# Interface edits in a minibinder against a flavin reductase-like protein

A loop threonine of the target offers its backbone for hydrogen bonding to an 87-residue minibinder. The target is a flavin reductase-like domain-containing protein from Alphaproteobacteria. All structures and binding effects described here are computed rather than measured.

Target sequence: MVPDQMFKQALSRLAAGVSIVSTAHNGERRGVTATAVCSVSAAPPTILVCVNTATGTCQMIKEAGHFAVNLLAEHHQPVAEVFAGRGGLQGDERFGHGDWIRGEERGLPILSSALAALECRVDQAVEAGTHIVFFGIIESAYFDENPPLIFHGGRFHVLPMANAA

Starting binder: SKEEVDEIIAMAEEILRQVEENGSADEEAVRELVSAIYMEFGAPGLHIFTPLENELLKAVNEFFEAGSADGKAAAMRKVIEALKKLR

Co-folded model of the target and the binder:
């Protein structure tokens, strides 16, 4: 197997869109910033997220059986940082940052003005070392017209502006 | 750096002392510790973690989830042990 530092260096080169994976259970909310998000299938409409088992979000998704994926816009960078743990905020306290509404299907936390927000029911949950891979059937979707937030090389980036032809 | 990790260990040891002596720790001090950990080792979901770094993150989560002073102290000891291995 590759050494740990080579693994970290190699994977830091994997450019990704930034998301917040959110859930709600028994009147509480949890959410975590994530880049390990992948579309899986159109039939049924399926997405996956890889969530670190060291997070309260992972445990709550297991209990709730549902989650939302909030694809972040460039202006959401401060929210992404909070949901990654900046400032040491935990649990429901994180939701004081960003404009969160309740999704119509499941009442899941949905970030306003996200590029897209997807409410999902858990179809499968597969343990994979330090993470659980949650396969979610997409039940509803919300969209907005904003530039995406990107993560690469340990930093946040935005896409270049369209050519000013 | 090893110097920065030593400072984080000292912060965690103070929190442990407060929990053992007072049954709880100052909330601002806990937030400062967690922020320092995330600045030094990276944030869950954004950065790639080694197995030992992931033990550290798990112990931090256990501290917040613990419902008793004894549980919080046990979790903080795990935080300190992981930090010492990461030095």
């Amino acid at each position: 197997m590759v050494p740990d530092q080579m693994f970290k260096q190699a994977l830091s080169r994997l450019a990704a869109g930034v998301s917040i994976v959110s859930t709600a259970h028994n009147g509480e909310r949890r959410g975590v910033t994530a880049t390990a998000v992948c579309s899986v299938s159109a039939a049924p409409p399926t997405i996956l997220v890889c969530v670190n088992t060291a997070t309260g979000t992972c445990q709550m998704i297991k209990e709730a059986g549902h989650f939302a994926v909030n694809l972040l816009a460039e202006h959401h960078q401060p929210v992404a940082e909070v949901f990654a743990g900046r400032g040491g905020l935990q649990g429901d306290e994180r939701f004081g940052h960003g404009d969160w509404i309740r999704g119509e299907e499941r009442g899941l936390p949905i970030l306003s003005s996200a590029l897209a927000a997807l409410e999902c029911r858990v179809d499968q949950a597969v343990e994979a070392g330090t993470h659980i891979v949650f396969f979610g059937i997409i039940e509803s979707a919300y969209f907005d017209e904003n530039p995406p937030l990107i993560f690469h090389g340990g930093r946040f980036h935005v896409l270049p502006m369209a050519n000013a032809a | 750096s090893k110097e920065e990790v030593d400072e984080i260990i000292a912060m965690a040891e103070e929190i442990l002392r407060q929990v053992e002596e007072n049954g709880s720790a100052d909330e601002e001090a806990v937030r400062e510790l967690v922020s320092a950990i995330y600045m030094e080792f990276g944030a869950p979901g954004l950065h790639i973690f080694t197995p030992l770094e992931n033990e550290l993150l798990k112990a931090v989560n256990e501290f917040f989830e613990a419902g008793s002073a004894d549980g919080k102290a046990a979790a903080m000891r795990k935080v300190i042990e992981a930090l010492k291995k990461l030095r």

Binder G45 pairs with that threonine, T35, from the loop between helices 2 and 3. Each trial edits the reference, meaning the best binder so far.

## Trial 1. M39D+N61Q

M39, in helix 2, has no steady target contact, while N61, in helix 3, rests against target A54. The variant is predicted to bind more strongly than the starting design, and it becomes the reference.

Q61 reaches target T55 as well as A54, and D39 grazes target R86. The longer amide or the negative charge near an arginine may help, but their effects are not separated.

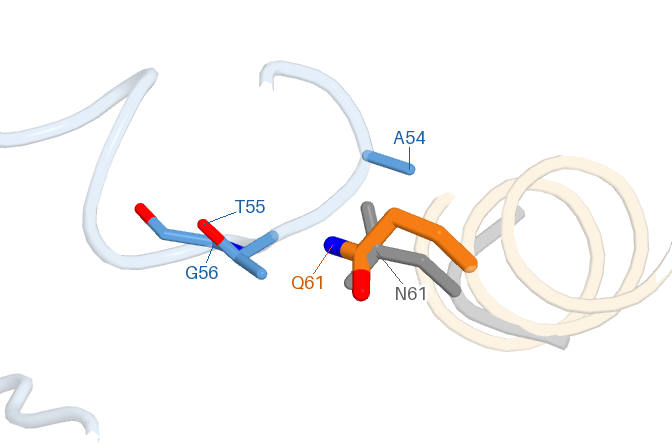
N61Q beside target A54, T55 and G56, with the old side chain gray, the new one orange and target residues blue. The close-ups each come from a single predicted structure, whose polar contacts are dashed; the text follows the consensus of the predictions, so the two can differ.

## Trial 2. S35N+P51N+Q61W

S35, in helix 2, hydrogen-bonds to the backbone of target G87. In helix 3, P51 brushes target D4 and Q61 meets target A54 and T55. This form is predicted to grip the target far less tightly and is dropped.

No reliable bound arrangement emerges. A bulky tryptophan, a disturbed serine bond or the loss of proline's rigidity could each contribute.

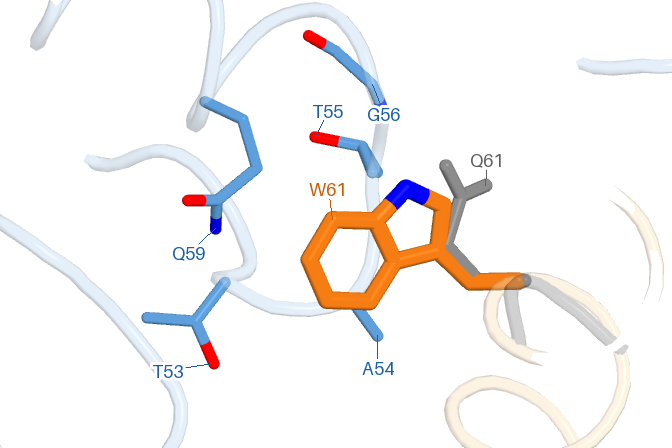
Q61W, overlaid on the earlier design's pose, near target A54, T55 and Q59.

## Trial 3. R31Q+Q61N

R31, in helix 2, lies against target G88 and L89 and forms a salt bridge with E93. Q61 touches target A54 and T55. Modelled engagement of the target wanes, so the reference stands.

Q31 keeps only target G88, whereas N61 retains both neighbors and adds a hydrogen bond to the backbone of target G56. The lost salt bridge is a plausible cause, though reverting position 61 may also matter.

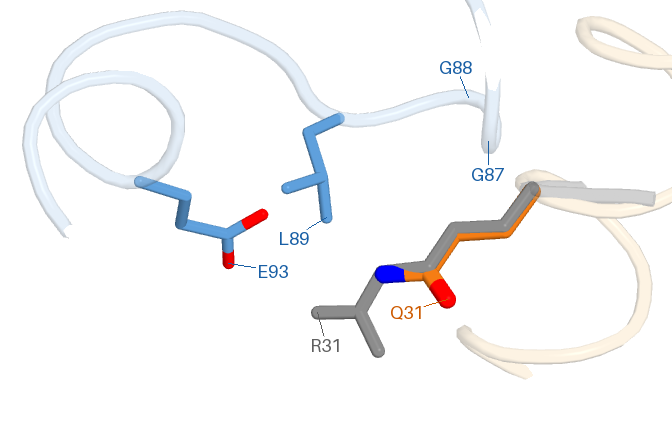
R31Q near target G88, L89 and E93.

## Trial 4. R31Y

Tyrosine replaces the arginine that spans target G88, L89 and E93. Judged against the reference, R31Y confers greatly diminished predicted binding and is not kept.

Y31 touches target G88 and hydrogen-bonds to E93 but misses L89, and binder S35 loses its packing against target G87. A rigid, neutral ring seems a poor substitute for a flexible cation beside glutamate.

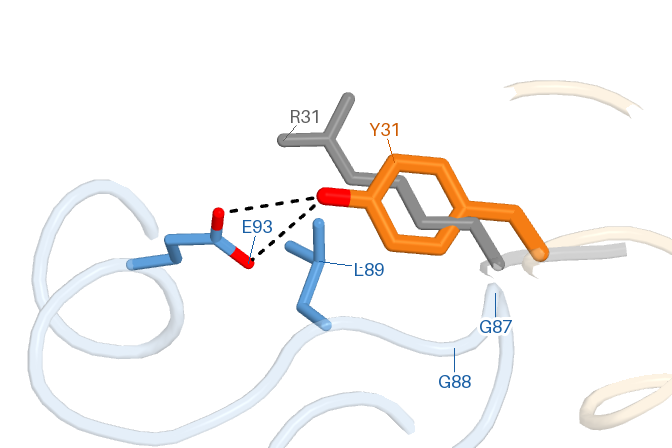
R31Y beside target G87, G88, L89 and E93.

## Trial 5. G45D

G45, in the binder loop, holds target T35 through backbone hydrogen bonds. The G45D variant is computed to bind more tightly than the reference and replaces it.

D45 preserves the backbone pairing, nestles against target A34, V51 and N52, and hydrogen-bonds to H131 and the N52 backbone. Binder L46 loses contact with target A84. The short carboxylate probably gains by filling space that glycine leaves empty while finding polar partners there.

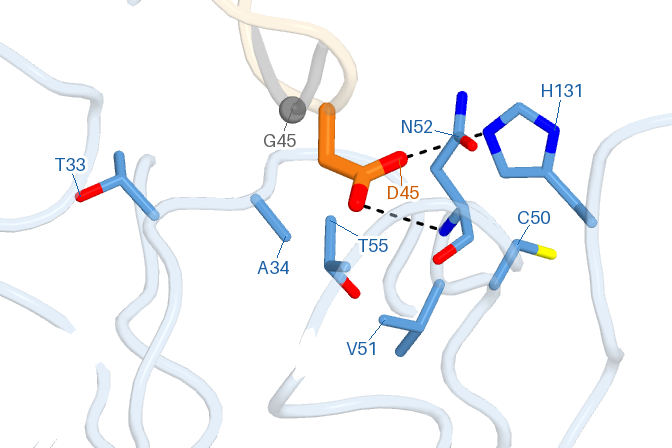
G45D among target A34, V51, N52 and H131.

## Trial 6. R31Y+I48V+F64H

R31 bridges to target E93, loop residue I48 sits against target F7, K8 and L11, and F64 in helix 3 touches target Q90. The predicted verdict is detrimental, and the edits are discarded.

Y31 contacts only target G87, V48 keeps the same three neighbors, and H64 meets target G88 and Q90. Several other contacts shift. Losing the salt bridge fits the earlier results, but the other edits' contributions are unresolved.

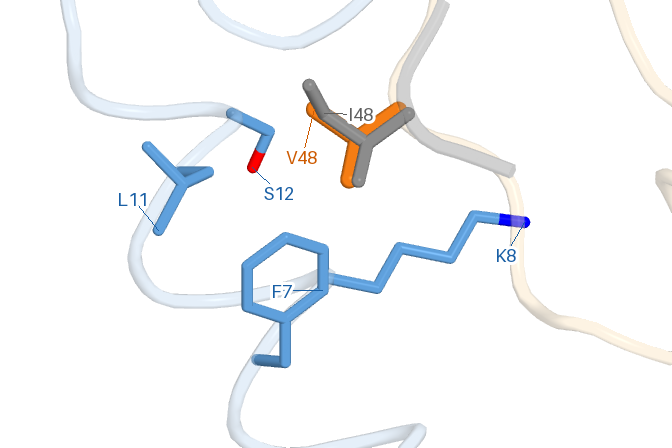
I48V against target F7, K8 and L11.

## Trial 7. R31Y+Y38Q+D45Q

R31 pairs with target E93, Y38 in helix 2 covers target A84, G85 and R86, and D45 bonds to target T35, N52 and H131. The variant is expected to show far weaker binding than the reference, which stays.

The binder cannot be placed with confidence, perhaps because three separate attachment points change together.

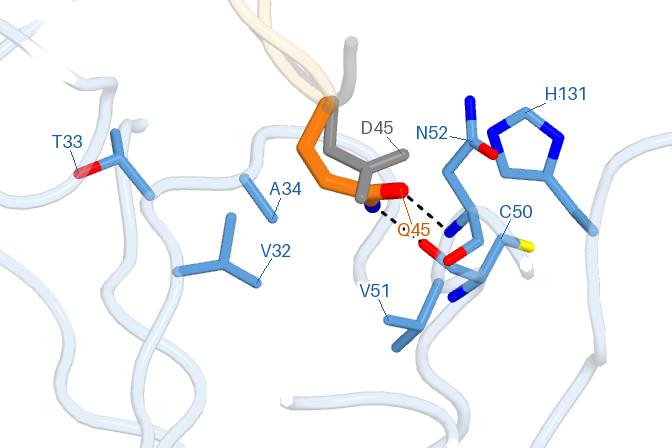
D45Q near target A34, N52 and H131.

## Trial 8. L52K

Binder L52, in helix 3, makes no lasting contact with the target. The L52K form is predicted to grip about as tightly as the reference and is not adopted.

K52 also lacks a steady partner, which probably explains why the added charge matters little.

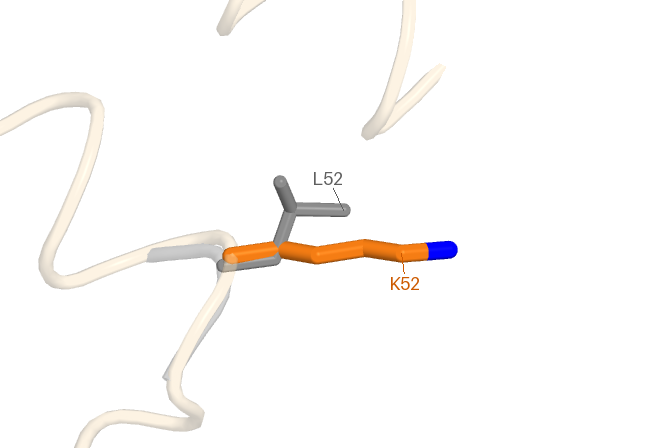
L52K, with no target residue close enough to be drawn.

## Trial 9. E4D+A10E+L57Y

E4 and A10, in helix 1, have no steady target contacts, while L57, in helix 3, touches target N52 and A54. Predicted engagement intensifies, and all three edits enter the reference.

Y57 lies against target A54 and T55, and both helix 1 positions remain outside the interface. The broad ring may suit this target loop, although indirect effects of the other edits cannot be excluded.

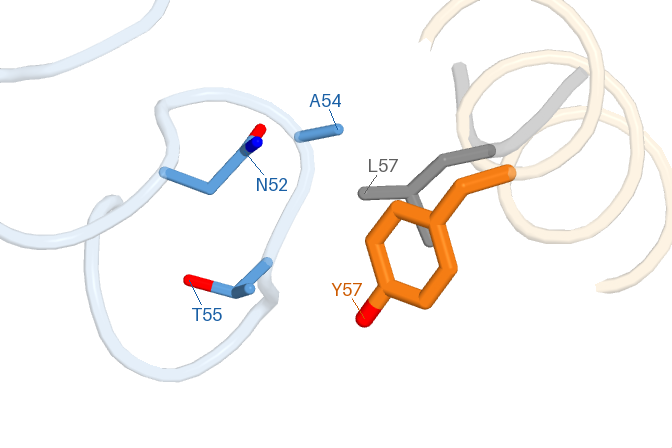
L57Y beside target N52, A54 and T55.

## Trial 10. H47R

H47, in the binder loop, rests on target F151. Compared with the reference, H47R is predicted to confer sharply diminished binding and is rejected.

R47 leaves target F151 and only skims G154, while binder T50 loses target K8. A compact ring appears to fit this aromatic surface better than a long, charged chain.

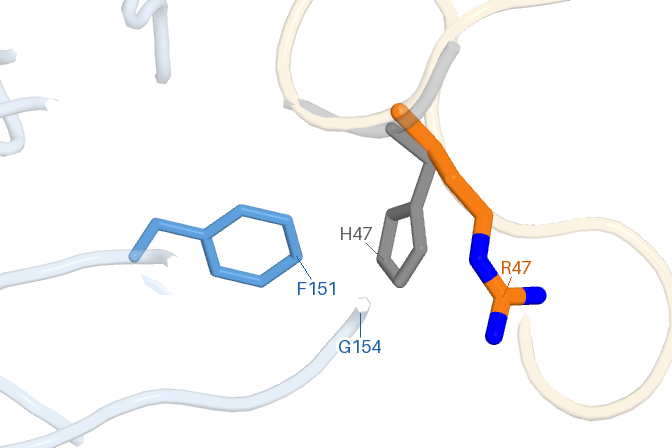
H47R near target F151 and G154.

## Trial 11. L46I+H47F

Loop residue L46 contacts target T33, F151 and F156, and its neighbor H47 shares F151. The variant is predicted to bind much less tightly, leaving the reference unchanged.

Both positions keep their partners, with I46 adding target A34, T35 and A84, and F47 adding target G154. These contacts do not explain the decline. Binder S35 does lose its hydrogen bond to target G87, so the reshaped loop may shift how the binder sits.

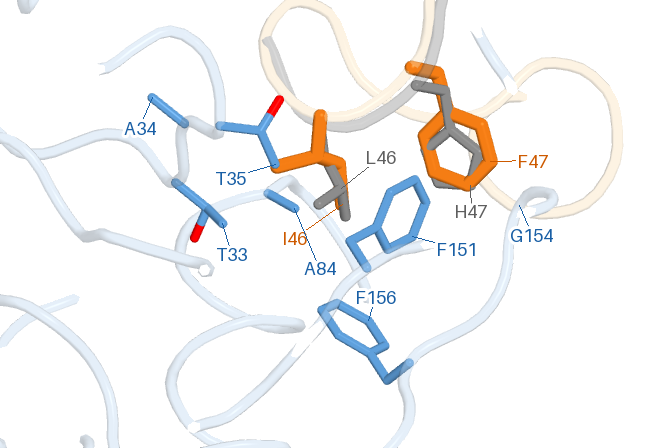
L46I+H47F among target T33, T35, F151 and F156.

## Trial 12. Y38A+D45Q

Y38 covers target A84 through R86, and D45 bonds to target T35, N52 and H131. The computed verdict is strongly detrimental, and neither edit is kept.

A38 has no steady contact. Q45 gains target V32 and a bond to the C50 backbone but loses H131, and binder S35 loses its bond to target G87. Removing the ring, the carboxylate or both probably accounts for the loss.

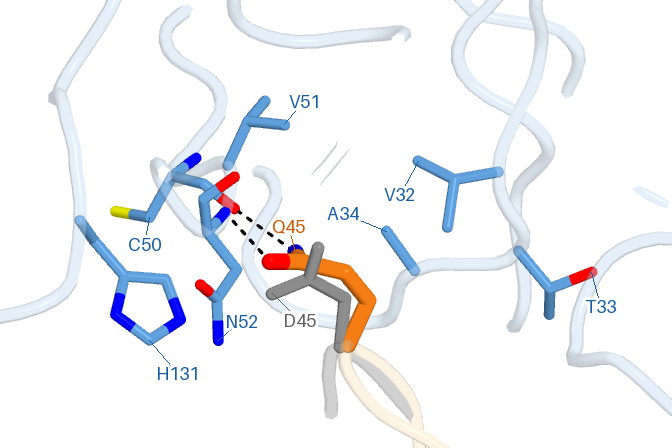
D45Q among target V32, C50, N52 and H131.

## Trial 13. H47K+P51N+Q61L

H47, P51 and Q61 touch target F151, D4 and A54, respectively. The variant is predicted to show much weaker binding than the reference and is set aside.

K47 still meets target F151, N51 only grazes target T130, and L61 touches target A54 and T55. Binder P44 gains target T55, but binder Y57 loses its packing and T50 loses target K8. This suggests a rearrangement of the loop and helix 3 that cannot be assigned to one edit.

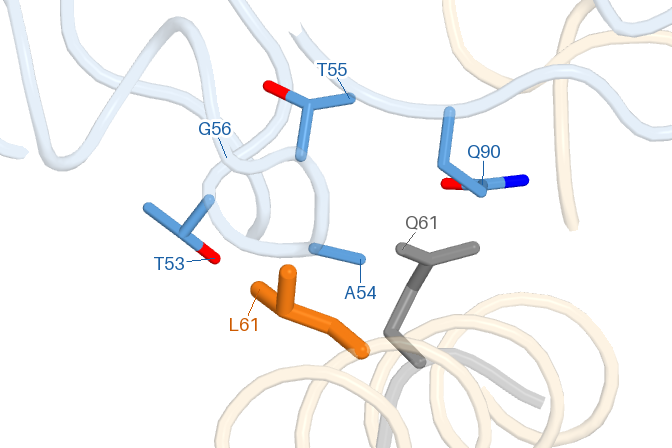
Q61L near target A54, T55 and Q90.

## Trial 14. S35E+Y38E+Q61R

S35 bonds to target G87, Y38 lies along target A84 through R86, and Q61 touches target A54. This form is expected to grip far less tightly, so the reference remains.

The prediction yields no dependable placement. Three new charges may be hard to accommodate against mostly small, neutral target residues.

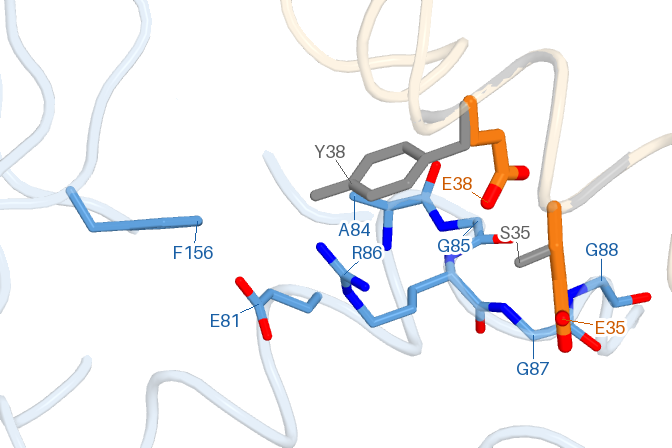
S35E+Y38E, overlaid on the earlier design's pose, near target E81, A84, R86 and G87.

## Trial 15. S35E+Y38F+H47R

S35 and Y38 hold the target stretch from A84 to G87, while H47 rests on target F151. Modelled engagement falls steeply, and the edits are dropped.

E35 trades the target G87 bond for a salt bridge with R86, and F38 keeps target A84 and R86. R47 approaches the like-charged target K8, and binder R31 loses its bridge to target E93. H47R is strongly unfavorable alone and may suffice to explain this result.

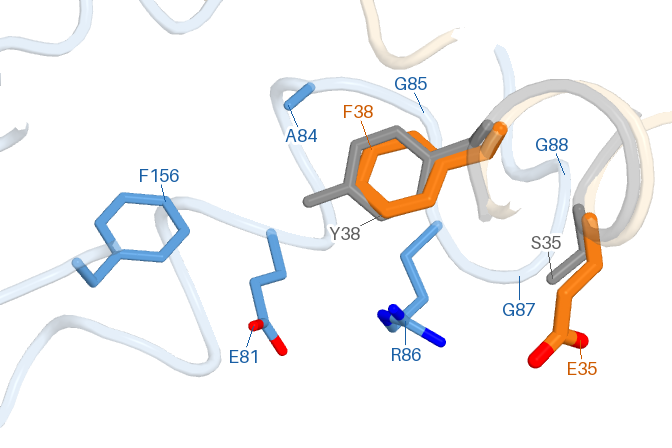
S35E+Y38F beside target A84, G85, R86 and G87.

## The final design and what the target wants

The best design is the reference from trial 9, carrying E4D+A10E+M39D+G45D+L57Y+N61Q. It is predicted to bind far better than the start, with a confidently modelled interface.

Final binder: SKEDVDEIIEMAEEILRQVEENGSADEEAVRELVSAIYDEFGAPDLHIFTPLENELYKAVQEFFEAGSADGKAAAMRKVIEALKKLR

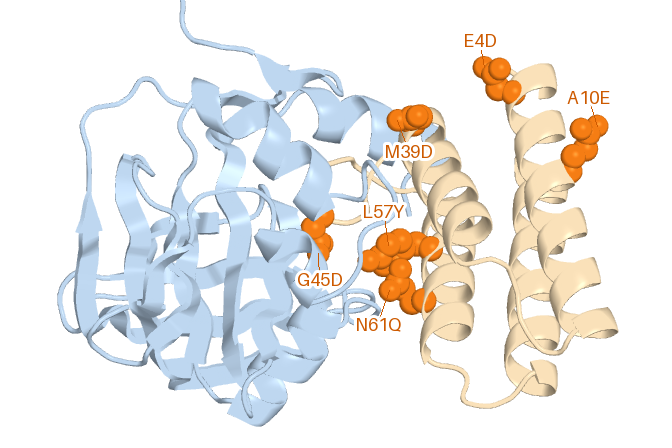
The final complex, with the target pale blue, the binder pale orange and side chains that differ from the start as orange spheres.

In the binder loop, the predictions favor aspartate at 45, bonded to target T35, N52 and H131; this is the only gain traced to a single edit. Leucine at 46 and histidine at 47 meet target F151, and a hydrophobic residue at 48 covers target F7 and L11.

On helix 2, they favor arginine at 31 for target E93. Less directly, they support a small hydrogen-bonding residue at 35 and an aromatic ring at 38 along the target's glycine-rich loop. On helix 3, Y57 and Q61 beside target A54 are supported only in combination with other edits, while the unedited E53 and N54 bond to target K8 and N52.

The predictions argue against tyrosine at 31, arginine at 47, and combinations that disturb binder S35, Y38 or P51. Extra contacts alone do not improve predicted binding, and the favored designs add them while preserving the existing polar anchors.